# Fitting a nanobody to an NAD(P)-binding domain

This site posed a problem of mixed chemistry: aromatic and aliphatic side chains, which favor burial, lay beside charged residues and backbone groups, which need water or polar partners. The target was an NAD(P)-binding domain-containing protein from Actinomycetes. All structures and outcomes here were computed, and none was checked by experiment.

Target sequence: MLADQGETLTLFARDTSRIHAVPEGAAVIQGDVNDRVTLAQAVRGQDVVYANLAGDIDRQAQAVVETMQAEGVQRLIFVTALGIYREVPGAFGRWNRDTIGEATLDTYAAASDTVEASTLDYTVLRPAWLSDADEINYQTTRRDEPFRGTTVSRRSVAALVADLVANPDTHIRENLGVNKPSTDGDRPVW

Starting nanobody: QVQLVESGGGSVQAGGSLRLSCAASGSVFSINDMGWYRQAPGKQRELVAAITREGRTDYADFVKGRFTISRDNAKNTVYLQMNSLKPEDTAVYYCKATLYFGLNDDSAIHYWGQGTQVTVSS

The two are predicted to dock like this:
């Protein structure tokens, strides 16, 4: 999919041990994004940066944004999680916040705010709870509408990322919830 | 919330076998990863075996083919068949279940069982 577009992609993950299906034309760098030299080398000359951060992600988001701006790379796909804006309704929203924790959600929200305050051509993704189902079946919701559903497959999120890389002018400066249709409930529906 | 209940522990002579079970209850949903950990007195908790919902397995090196993990998704139950047991396998064995809410490994919620004692006499 990605090779068909002729674009280069840098995959950033703090821990690359779980990455075993890297799209053709993408680079994966195992390292701490706080190493600014390594980060700049990974970003330089890339068409798209995909960031899936862990740990101190608000500081890491700042590093990614600053480095991309310094290197002149504009397209960012940034992964967060459902519930960071209290956008998940009802009993599921309450369960979600209690389960993930307010501090964790606040950290993701701060990272997203950093990305959205930048001049980058970003797309923020807020996936639902993840399944390993072998399917591509998802819908998206805007930041300003209630989050729908409770689950989504990892393959579905990967397909959305591939679509964004292949169509770089789509969903610019948007923040999308991502879920499997018809999975509403008070708890994750698999 | 998800509760994990282990069973099947006990005492056995070296060379013997035990079969551990862990049933998930509370909320009825498919858990992505399930696994077994163990902790001997004064030691850190260590992975024994893990299995994904789709059946992919991962074993600690010390298992060396003696243990087999399996799961029954319809019952939300994971099993550990333990053969050729050694005294050094003596530990409390804990069931673990994991749900993921982000695309990285740190975006996970872990549920732990209370543990079941396995004692292997020489």
């Amino acid at each position: 999919m990605l090779a068909d577009q002729g674009e280069t992609l840098t995959l950033f993950a703090r821990d690359t041990s779980r990455i075993h299906a890297v799209p053709e034309g993408a680079a994966v760098i195992q390292g701490d994004v706080n190493d600014r030299v390594t980060l700049a080398q990974a970003v330089r000359g890339q068409d798209v940066v995909y960031a899936n951060l862990a740990g101190d992600i608000d500081r890491q988001a700042q590093a990614v944004v600053e480095t991309m701006q310094a290197e002149g790379v504009q397209r960012l796909i940034f992964v967060t999680a459902l519930g960071i804006y209290r956008e998940v309704p009802g009993a599921f929203g309450r369960w979600n916040r209690d389960t993930i924790g307010e501090a964790t959600l606040d950290t993701y929200a701060a990272a997203s705010d950093t990305v959205e305050a930048s001049t980058l051509d970003y797309t923020v993704l807020r996936p639902a709870w993840l399944s390993d189902a072998d399917e591509i079946n998802y819908q998206t919701t805007r930041r300003d509408e209630p989050f729908r559903g409770t689950t989504v497959s990892r393959r579905s999120v990967a397909a959305l990322v591939a679509d964004l890389v292949a169509n770089p002018d789509t969903h610019i400066r948007e923040n999308l919830g991502v879920n499997k249709p018809s999975t509403d409930g008070d708890r994750p529906v698999w | 919330q998800v509760q994990l209940v282990e069973s099947g522990g006990g005492s056995v002579q070296a060379g013997g076998s035990l079969r551990l079970s862990c049933a998930a209850s509370g909320s009825v949903f498919s858990i992505n990863d399930m696994g077994w950990y163990r902790q001997a007195p004064g030691k850190q908790r260590e992975l024994v075996a893990a299995i994904t919902r789709e059946g992919r397995t991962d074993y600690a090196d010390f298992v060396k083919g003696r243990f087999t993990i399996s799961r029954d998704n319809a019952k939300n139950t994971v099993y550990l068949q333990m053969n050729s047991l050694k005294p050094e396998d003596t530990a409390v064995y804990y069931c673990k279940a994991t749900l993921y809410f982000g695309l990285n490994d740190d975006s996970a919620i872990h549920y732990w069982g209370q543990g079941t004692q396995v004692t292997v006499s020489s």

Residues are numbered sequentially along each chain, without an antibody numbering scheme. Each candidate was made from, and compared with, the parent sequence, meaning the best design so far. Swaps always refer to the binder.

## 1. N104F and D105E

In CDR3, binder N104 hydrogen-bonded to the backbone of target L53 and rested against A54, while binder D105 sat near the like-charged target D15. Swapping both was predicted to be severely damaging. No reliable complex emerged. Phenylalanine removed a polar side chain, and glutamate kept the negative charge.

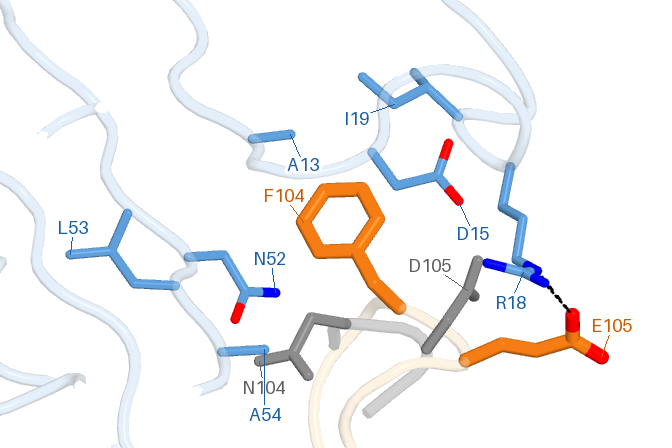
N104F and D105E near target D15, L53 and A54, with old side chains gray, new ones orange and target residues blue. The close-ups each come from a single predicted structure, whose polar contacts are dashed; the discussion ignores those that don't recur across predictions.

## 2. Y100W, F101M, L103Q and D105N

Besides neutralizing D105, this candidate altered three CDR3 contacts. Binder Y100 lay against target L130 and R154; F101 met target A81, I100, T104, Y108 and W129; and L103 met target V79, L130 and V157. Binding was predicted to weaken greatly, and the placement became uncertain. Disturbed hydrophobic packing was a plausible cause, though no swap was isolated.

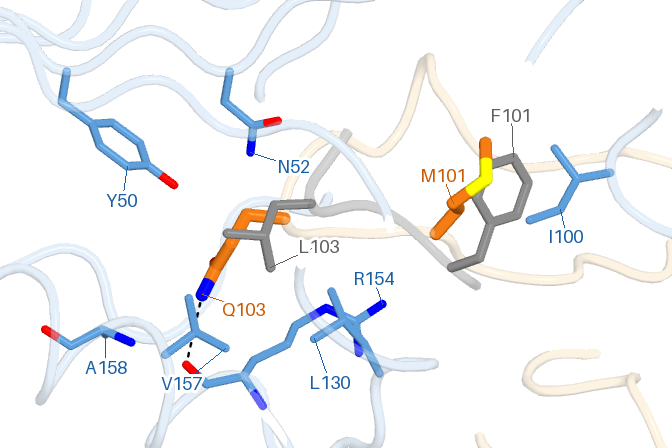
L103Q and F101M with target N52, I100, L130 and V157.

## 3. D33T, Y100F, D106Q and I109H

Binder D33, in CDR1, faced the like-charged target D132. In CDR3, Y100 paired its backbone with target L130, D106 touched target A54, and I109 covered target T99 and W129. The combination was predicted to be strongly deleterious. Without a dependable model, any gain from removing the repulsion could not be separated from losses elsewhere.

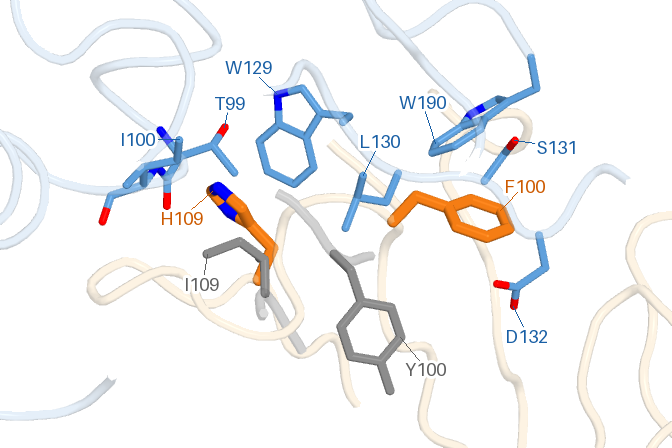
Y100F and I109H, overlaid on the parent's pose, with target T99, W129 and L130.

## 4. N104F

Here binder N104, the hydrogen-bond partner of target L53, was swapped alone. Affinity was expected to fall sharply, and no convincing arrangement was found. This swap was therefore enough to account for candidate 1, probably because a bulky ring could not replace an amide against the target backbone.

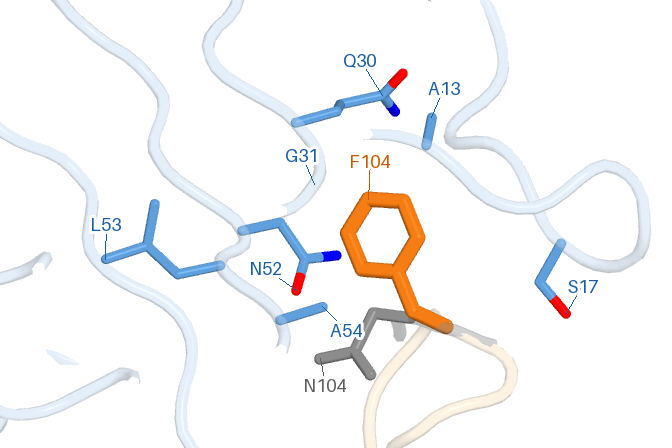
N104F beside target N52, L53 and A54.

## 5. Y111H

Binder Y111, late in CDR3, only grazed target T99. Histidine was predicted to be damaging, leaving the binding geometry unresolved. So faint a contact did not explain the result.

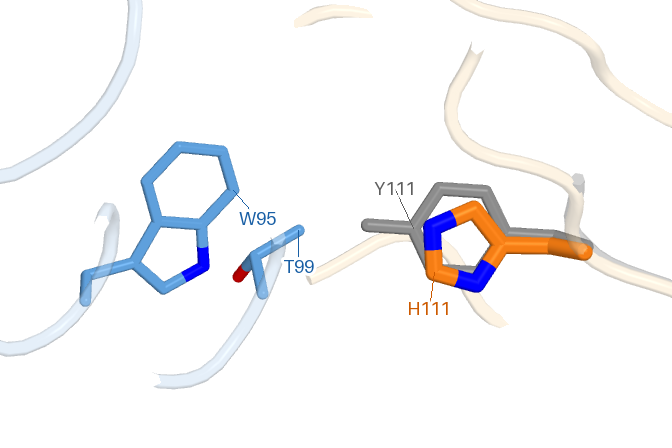
Y111H, superimposed on the parent's pose, with target W95 and T99.

## 6. N32F, Y100W, S107D and I109F

Binder N32, in CDR1, hydrogen-bonded to the backbone of target L130, as did Y100. Binder S107 bonded to target Y108, and I109 lay on target T99 and W129. Together the swaps were predicted to weaken binding. The model could not place the binder reliably, perhaps because three enlarged side chains crowded the interface.

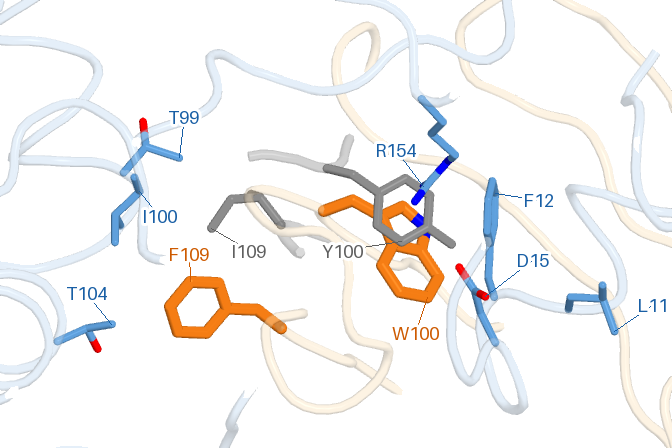
Y100W and I109F with target T99, I100 and R154.

## 7. L103I

Binder L103 nestled among target V79, L130 and V157, and its backbone bonded to target N52. Its isomer, isoleucine, was predicted to be deleterious, with no trustworthy complex. Hydrophobicity alone seemed insufficient: branching nearer the backbone may have spoiled the fit.

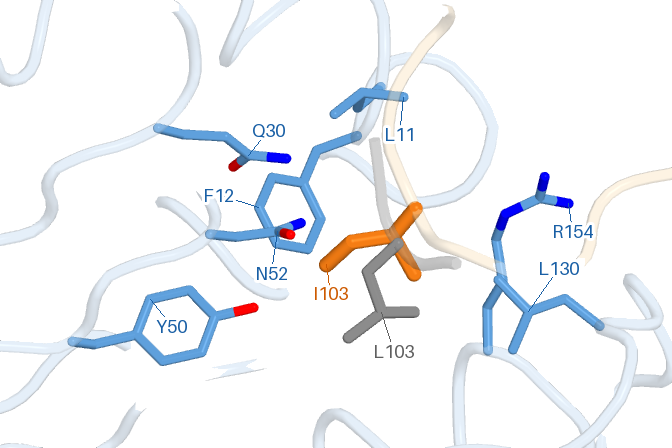
L103I near target Y50, N52 and L130.

## 8. N32L, T98V, F101P and D106G

Binder N32 bonded to target L130, F101 filled the patch around target W129, and D106 touched target A54; T98, in CDR3, had no lasting contact. This candidate was expected to reduce affinity. Its docking was uncertain. Losing the ring may have mattered, as may the loop changes that proline and glycine bring.

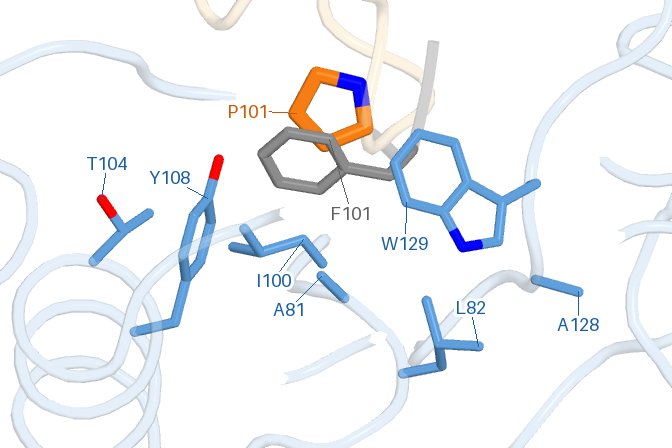
F101P among target A81, I100, Y108 and W129.

## 9. Y100W and F101G

The binder's adjacent aromatics lay against target L130 and R154 (Y100) and the W129 patch (F101). Enlarging one and removing the other was predicted to be highly damaging. No credible binding mode remained. Glycine presumably left the patch unfilled, although tryptophan could have contributed.

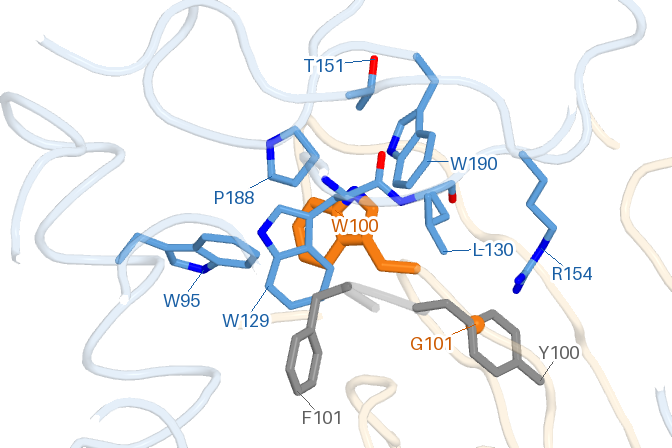
Y100W and F101G, laid over the parent's pose, with target W129, L130 and R154.

## 10. N32I

The swap of binder N32, which bonded to the backbone of target L130, was predicted to weaken binding. The complex became ill-defined. Like the phenylalanine and leucine tried here earlier, isoleucine has no side-chain hydrogen-bonding group, which suggested that the amide mattered.

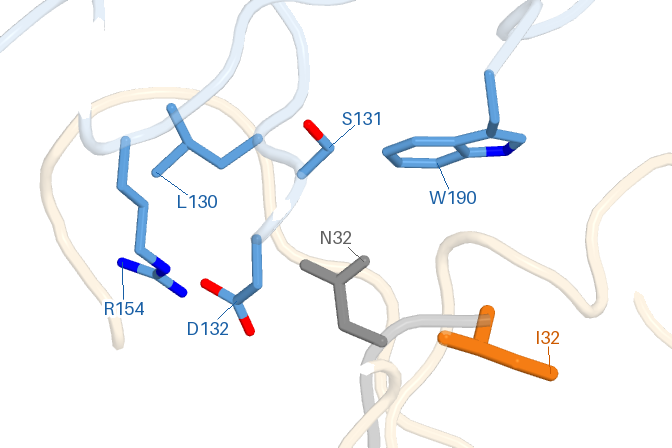
N32I, placed on the parent's pose, with target L130, D132 and W190.

## 11. F101Q and G102A

Binder F101 occupied the W129 patch of the target, while its neighbor G102 brushed target T80, L130 and R154. A steep drop in affinity was expected for this pair. No placement was convincing. A polar amide probably suited the patch poorly, and alanine may have strained the loop.

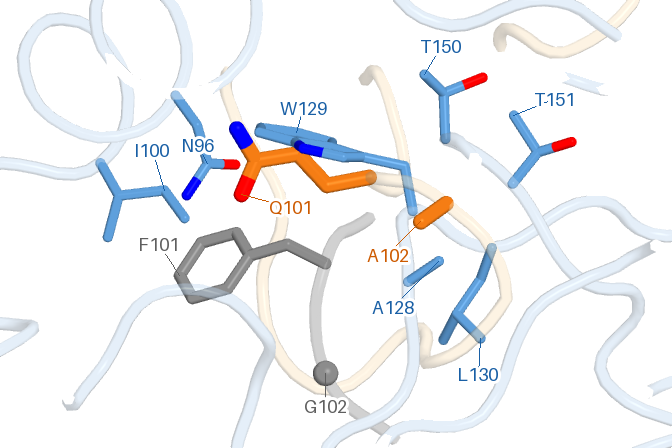
F101Q and G102A, overlaid on the parent's pose, with target I100, W129 and L130.

## 12. D33H

Binder D33 held its negative charge close to target D132. Histidine was predicted to be highly advantageous, and this candidate became the parent sequence.

H33 hydrogen-bonded to target D132 and lay against it, so the likely explanation was that attraction had replaced repulsion. The binder also shifted: its F29 reached target W95, N32 met target W190, and R56 bonded to the backbone of target D132. The backbone bond from binder L103 to target N52 was lost.

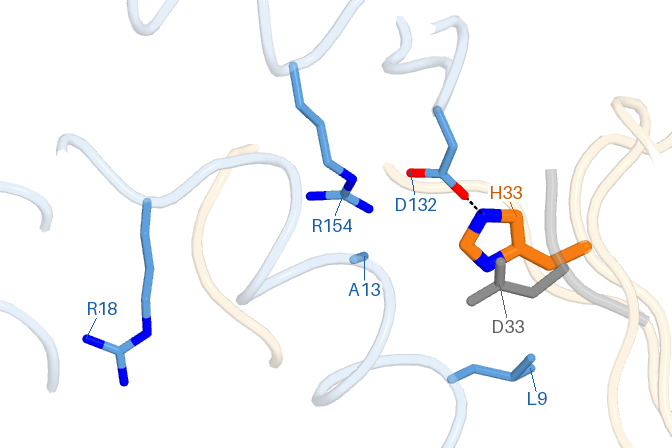
D33H with target D132 and R154.

## 13. S30T and N104S

In CDR1, the backbone of binder S30 bonded to target W190. Binder N104 now bonded to the backbone of target N52 and touched A54. The pair was predicted to be beneficial, and both swaps were carried forward.

T30 kept its bond, while S104 only skimmed target N52, L53, A54 and Y108. A smaller polar residue may have let the binder settle into its shifted position, but neither swap was tested alone.

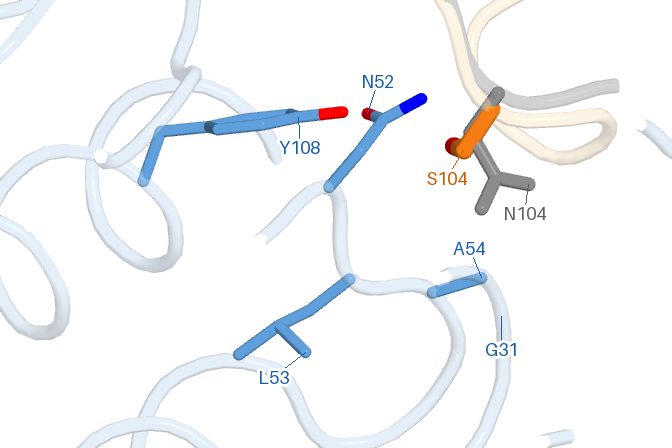
N104S beside target N52, L53, A54 and Y108.

## 14. G102S and D105E

Binder G102 made slight contact with target L130, and D105 by now formed a salt bridge with target R14. These swaps were predicted to weaken binding.

S102 bonded to the backbone of target T80 and binder S104 gained a bond to target N52, but E105 made no stable contact. The new bonds may not have repaid the loss of the salt bridge or of glycine's flexibility.

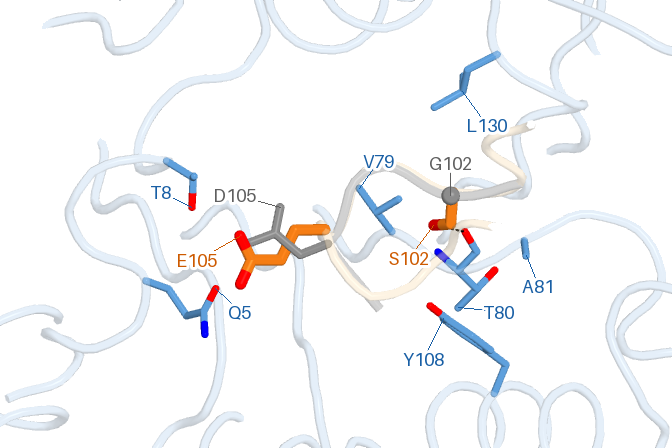
G102S and D105E with target V79, T80 and L130.

## 15. R53P and D106G

Binder R53, in CDR2, rested on target W190, while D106 touched target A54 and bonded to the backbone of G55. The prediction for this candidate was strongly deleterious.

Both replacements made only glancing contact. As the binder moved, its V28 and I31 reached target P188, but F29 left target R187 and P188, and N32 lost its bond to target L130. Shortening two contacting side chains probably loosened both loops' hold.

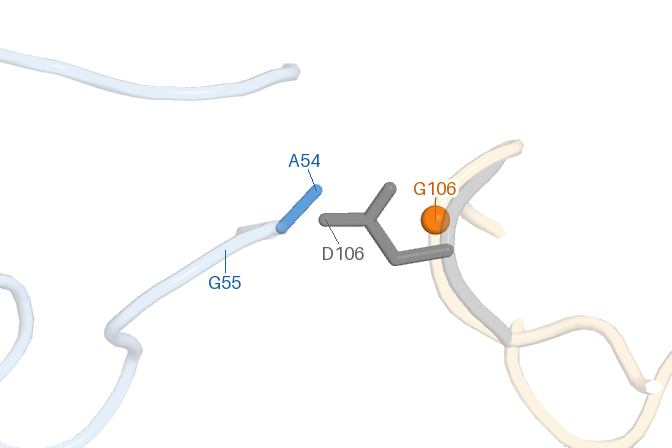
D106G beside target A54 and G55.

## 16. T30S, S104N, D106G and S107A

Two swaps reversed candidate 13, at binder T30 (bonded to target W190) and S104 (near target N52). The others removed D106, bonded to target G55, and S107, bonded to target Y108. Affinity was expected to decline.

S30 kept its bond and N104 bonded to target N52 and L53. However, G106 lost contact, A107 scarcely reached target Y108, and binder F29 slipped off target P188. Either the reversals or the lost bonds could have been responsible.

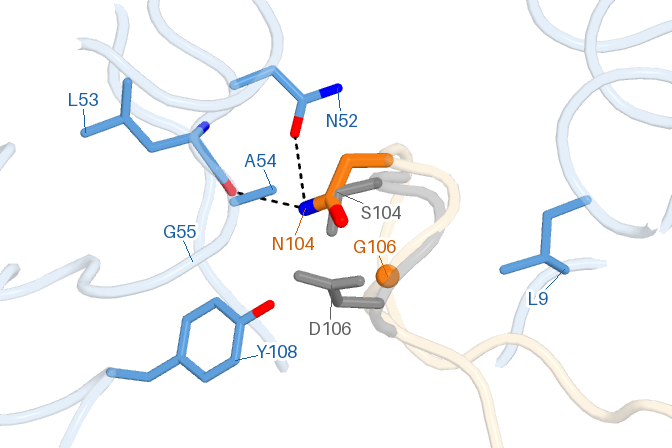
S104N and D106G with target N52, L53, A54 and G55.

## 17. T98S, D105E, S107A and I109V

Binder T98 had no persistent contact, D105 paired with target R14, S107 bonded to target Y108, and I109 covered target T99 and W129. This set was predicted to strengthen binding, and all four swaps entered the parent sequence.

S98 and E105 made no steady contact, A107 lost the hydrogen bond, and V109 retained only target T99. Yet the binder shifted, and the backbones of its L103 and S104 both bonded to target N52. Better seating of CDR3 may have outweighed the losses, though no single swap could be credited.

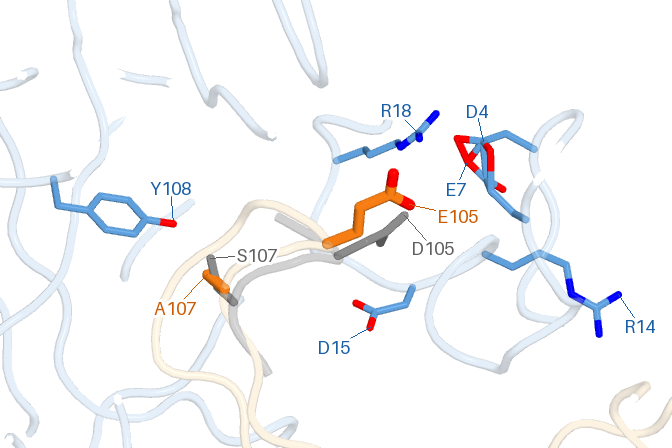
D105E and S107A with target R14, D15 and Y108.

## 18. H110N

Binder H110, in CDR3, had no sustained contact with the target. Asparagine was predicted to be neutral, and the parent sequence was retained. N110 was equally detached, although a shift cost binder L103 and S104 some contact with target N52.

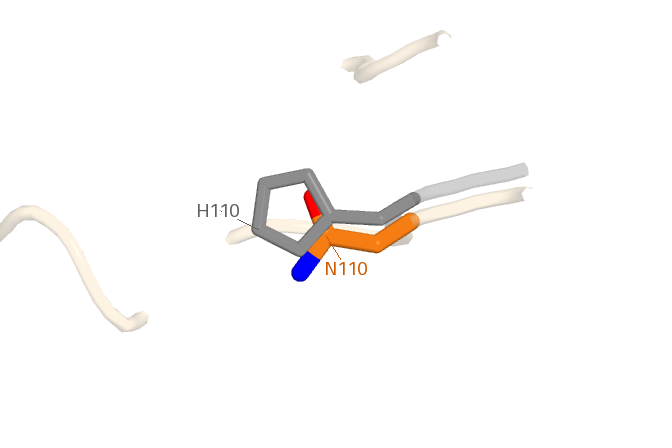
H110N, with no target residue near enough to be drawn.

## What the target favored

Candidate 17 was the best overall, with a confidently modelled interface and much stronger predicted binding than the start. It carried S30T, D33H, T98S, N104S, D105E, S107A and I109V.

Final nanobody: QVQLVESGGGSVQAGGSLRLSCAASGSVFTINHMGWYRQAPGKQRELVAAITREGRTDYADFVKGRFTISRDNAKNTVYLQMNSLKPEDTAVYYCKASLYFGLSEDAAVHYWGQGTQVTVSS

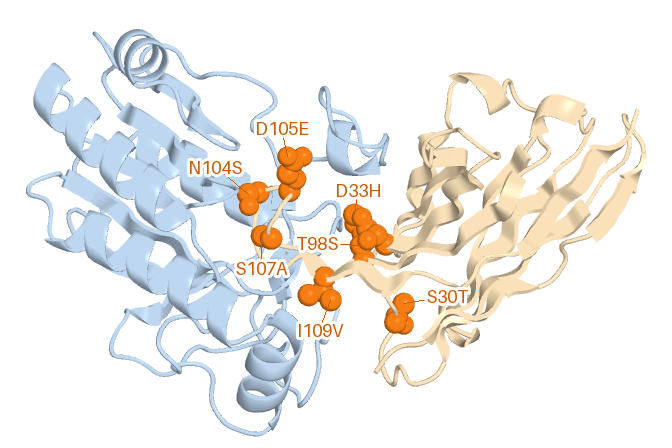
The final complex, with the target pale blue, the binder pale orange and side chains differing from the start as orange spheres.

The predictions favored a hydrophobic CDR3 core: binder Y100 against target L130 and R154, F101 in the patch around target W129, and leucine at 103 among target V79, L130 and V157. Every candidate that altered these residues fared worse, although only L103 was changed alone.

Around that core, they favored polar partners. The clearest gain came from histidine at binder position 33, hydrogen-bonding to target D132. The best design also kept asparagine at 32, a small polar residue at 104 beside target N52, and D106 bonded to target G55, while binder F29, T30 and R53 engaged target W95, P188 and W190.

The predictions argued against aspartate at binder position 33, hydrophobic residues at 32, phenylalanine at 104 and histidine at 111. Replacing G102 or D106 also looked unfavorable, though only in combinations. The salt bridge to target R14 and the hydrogen bond to target Y108 appeared dispensable when CDR3 was well seated.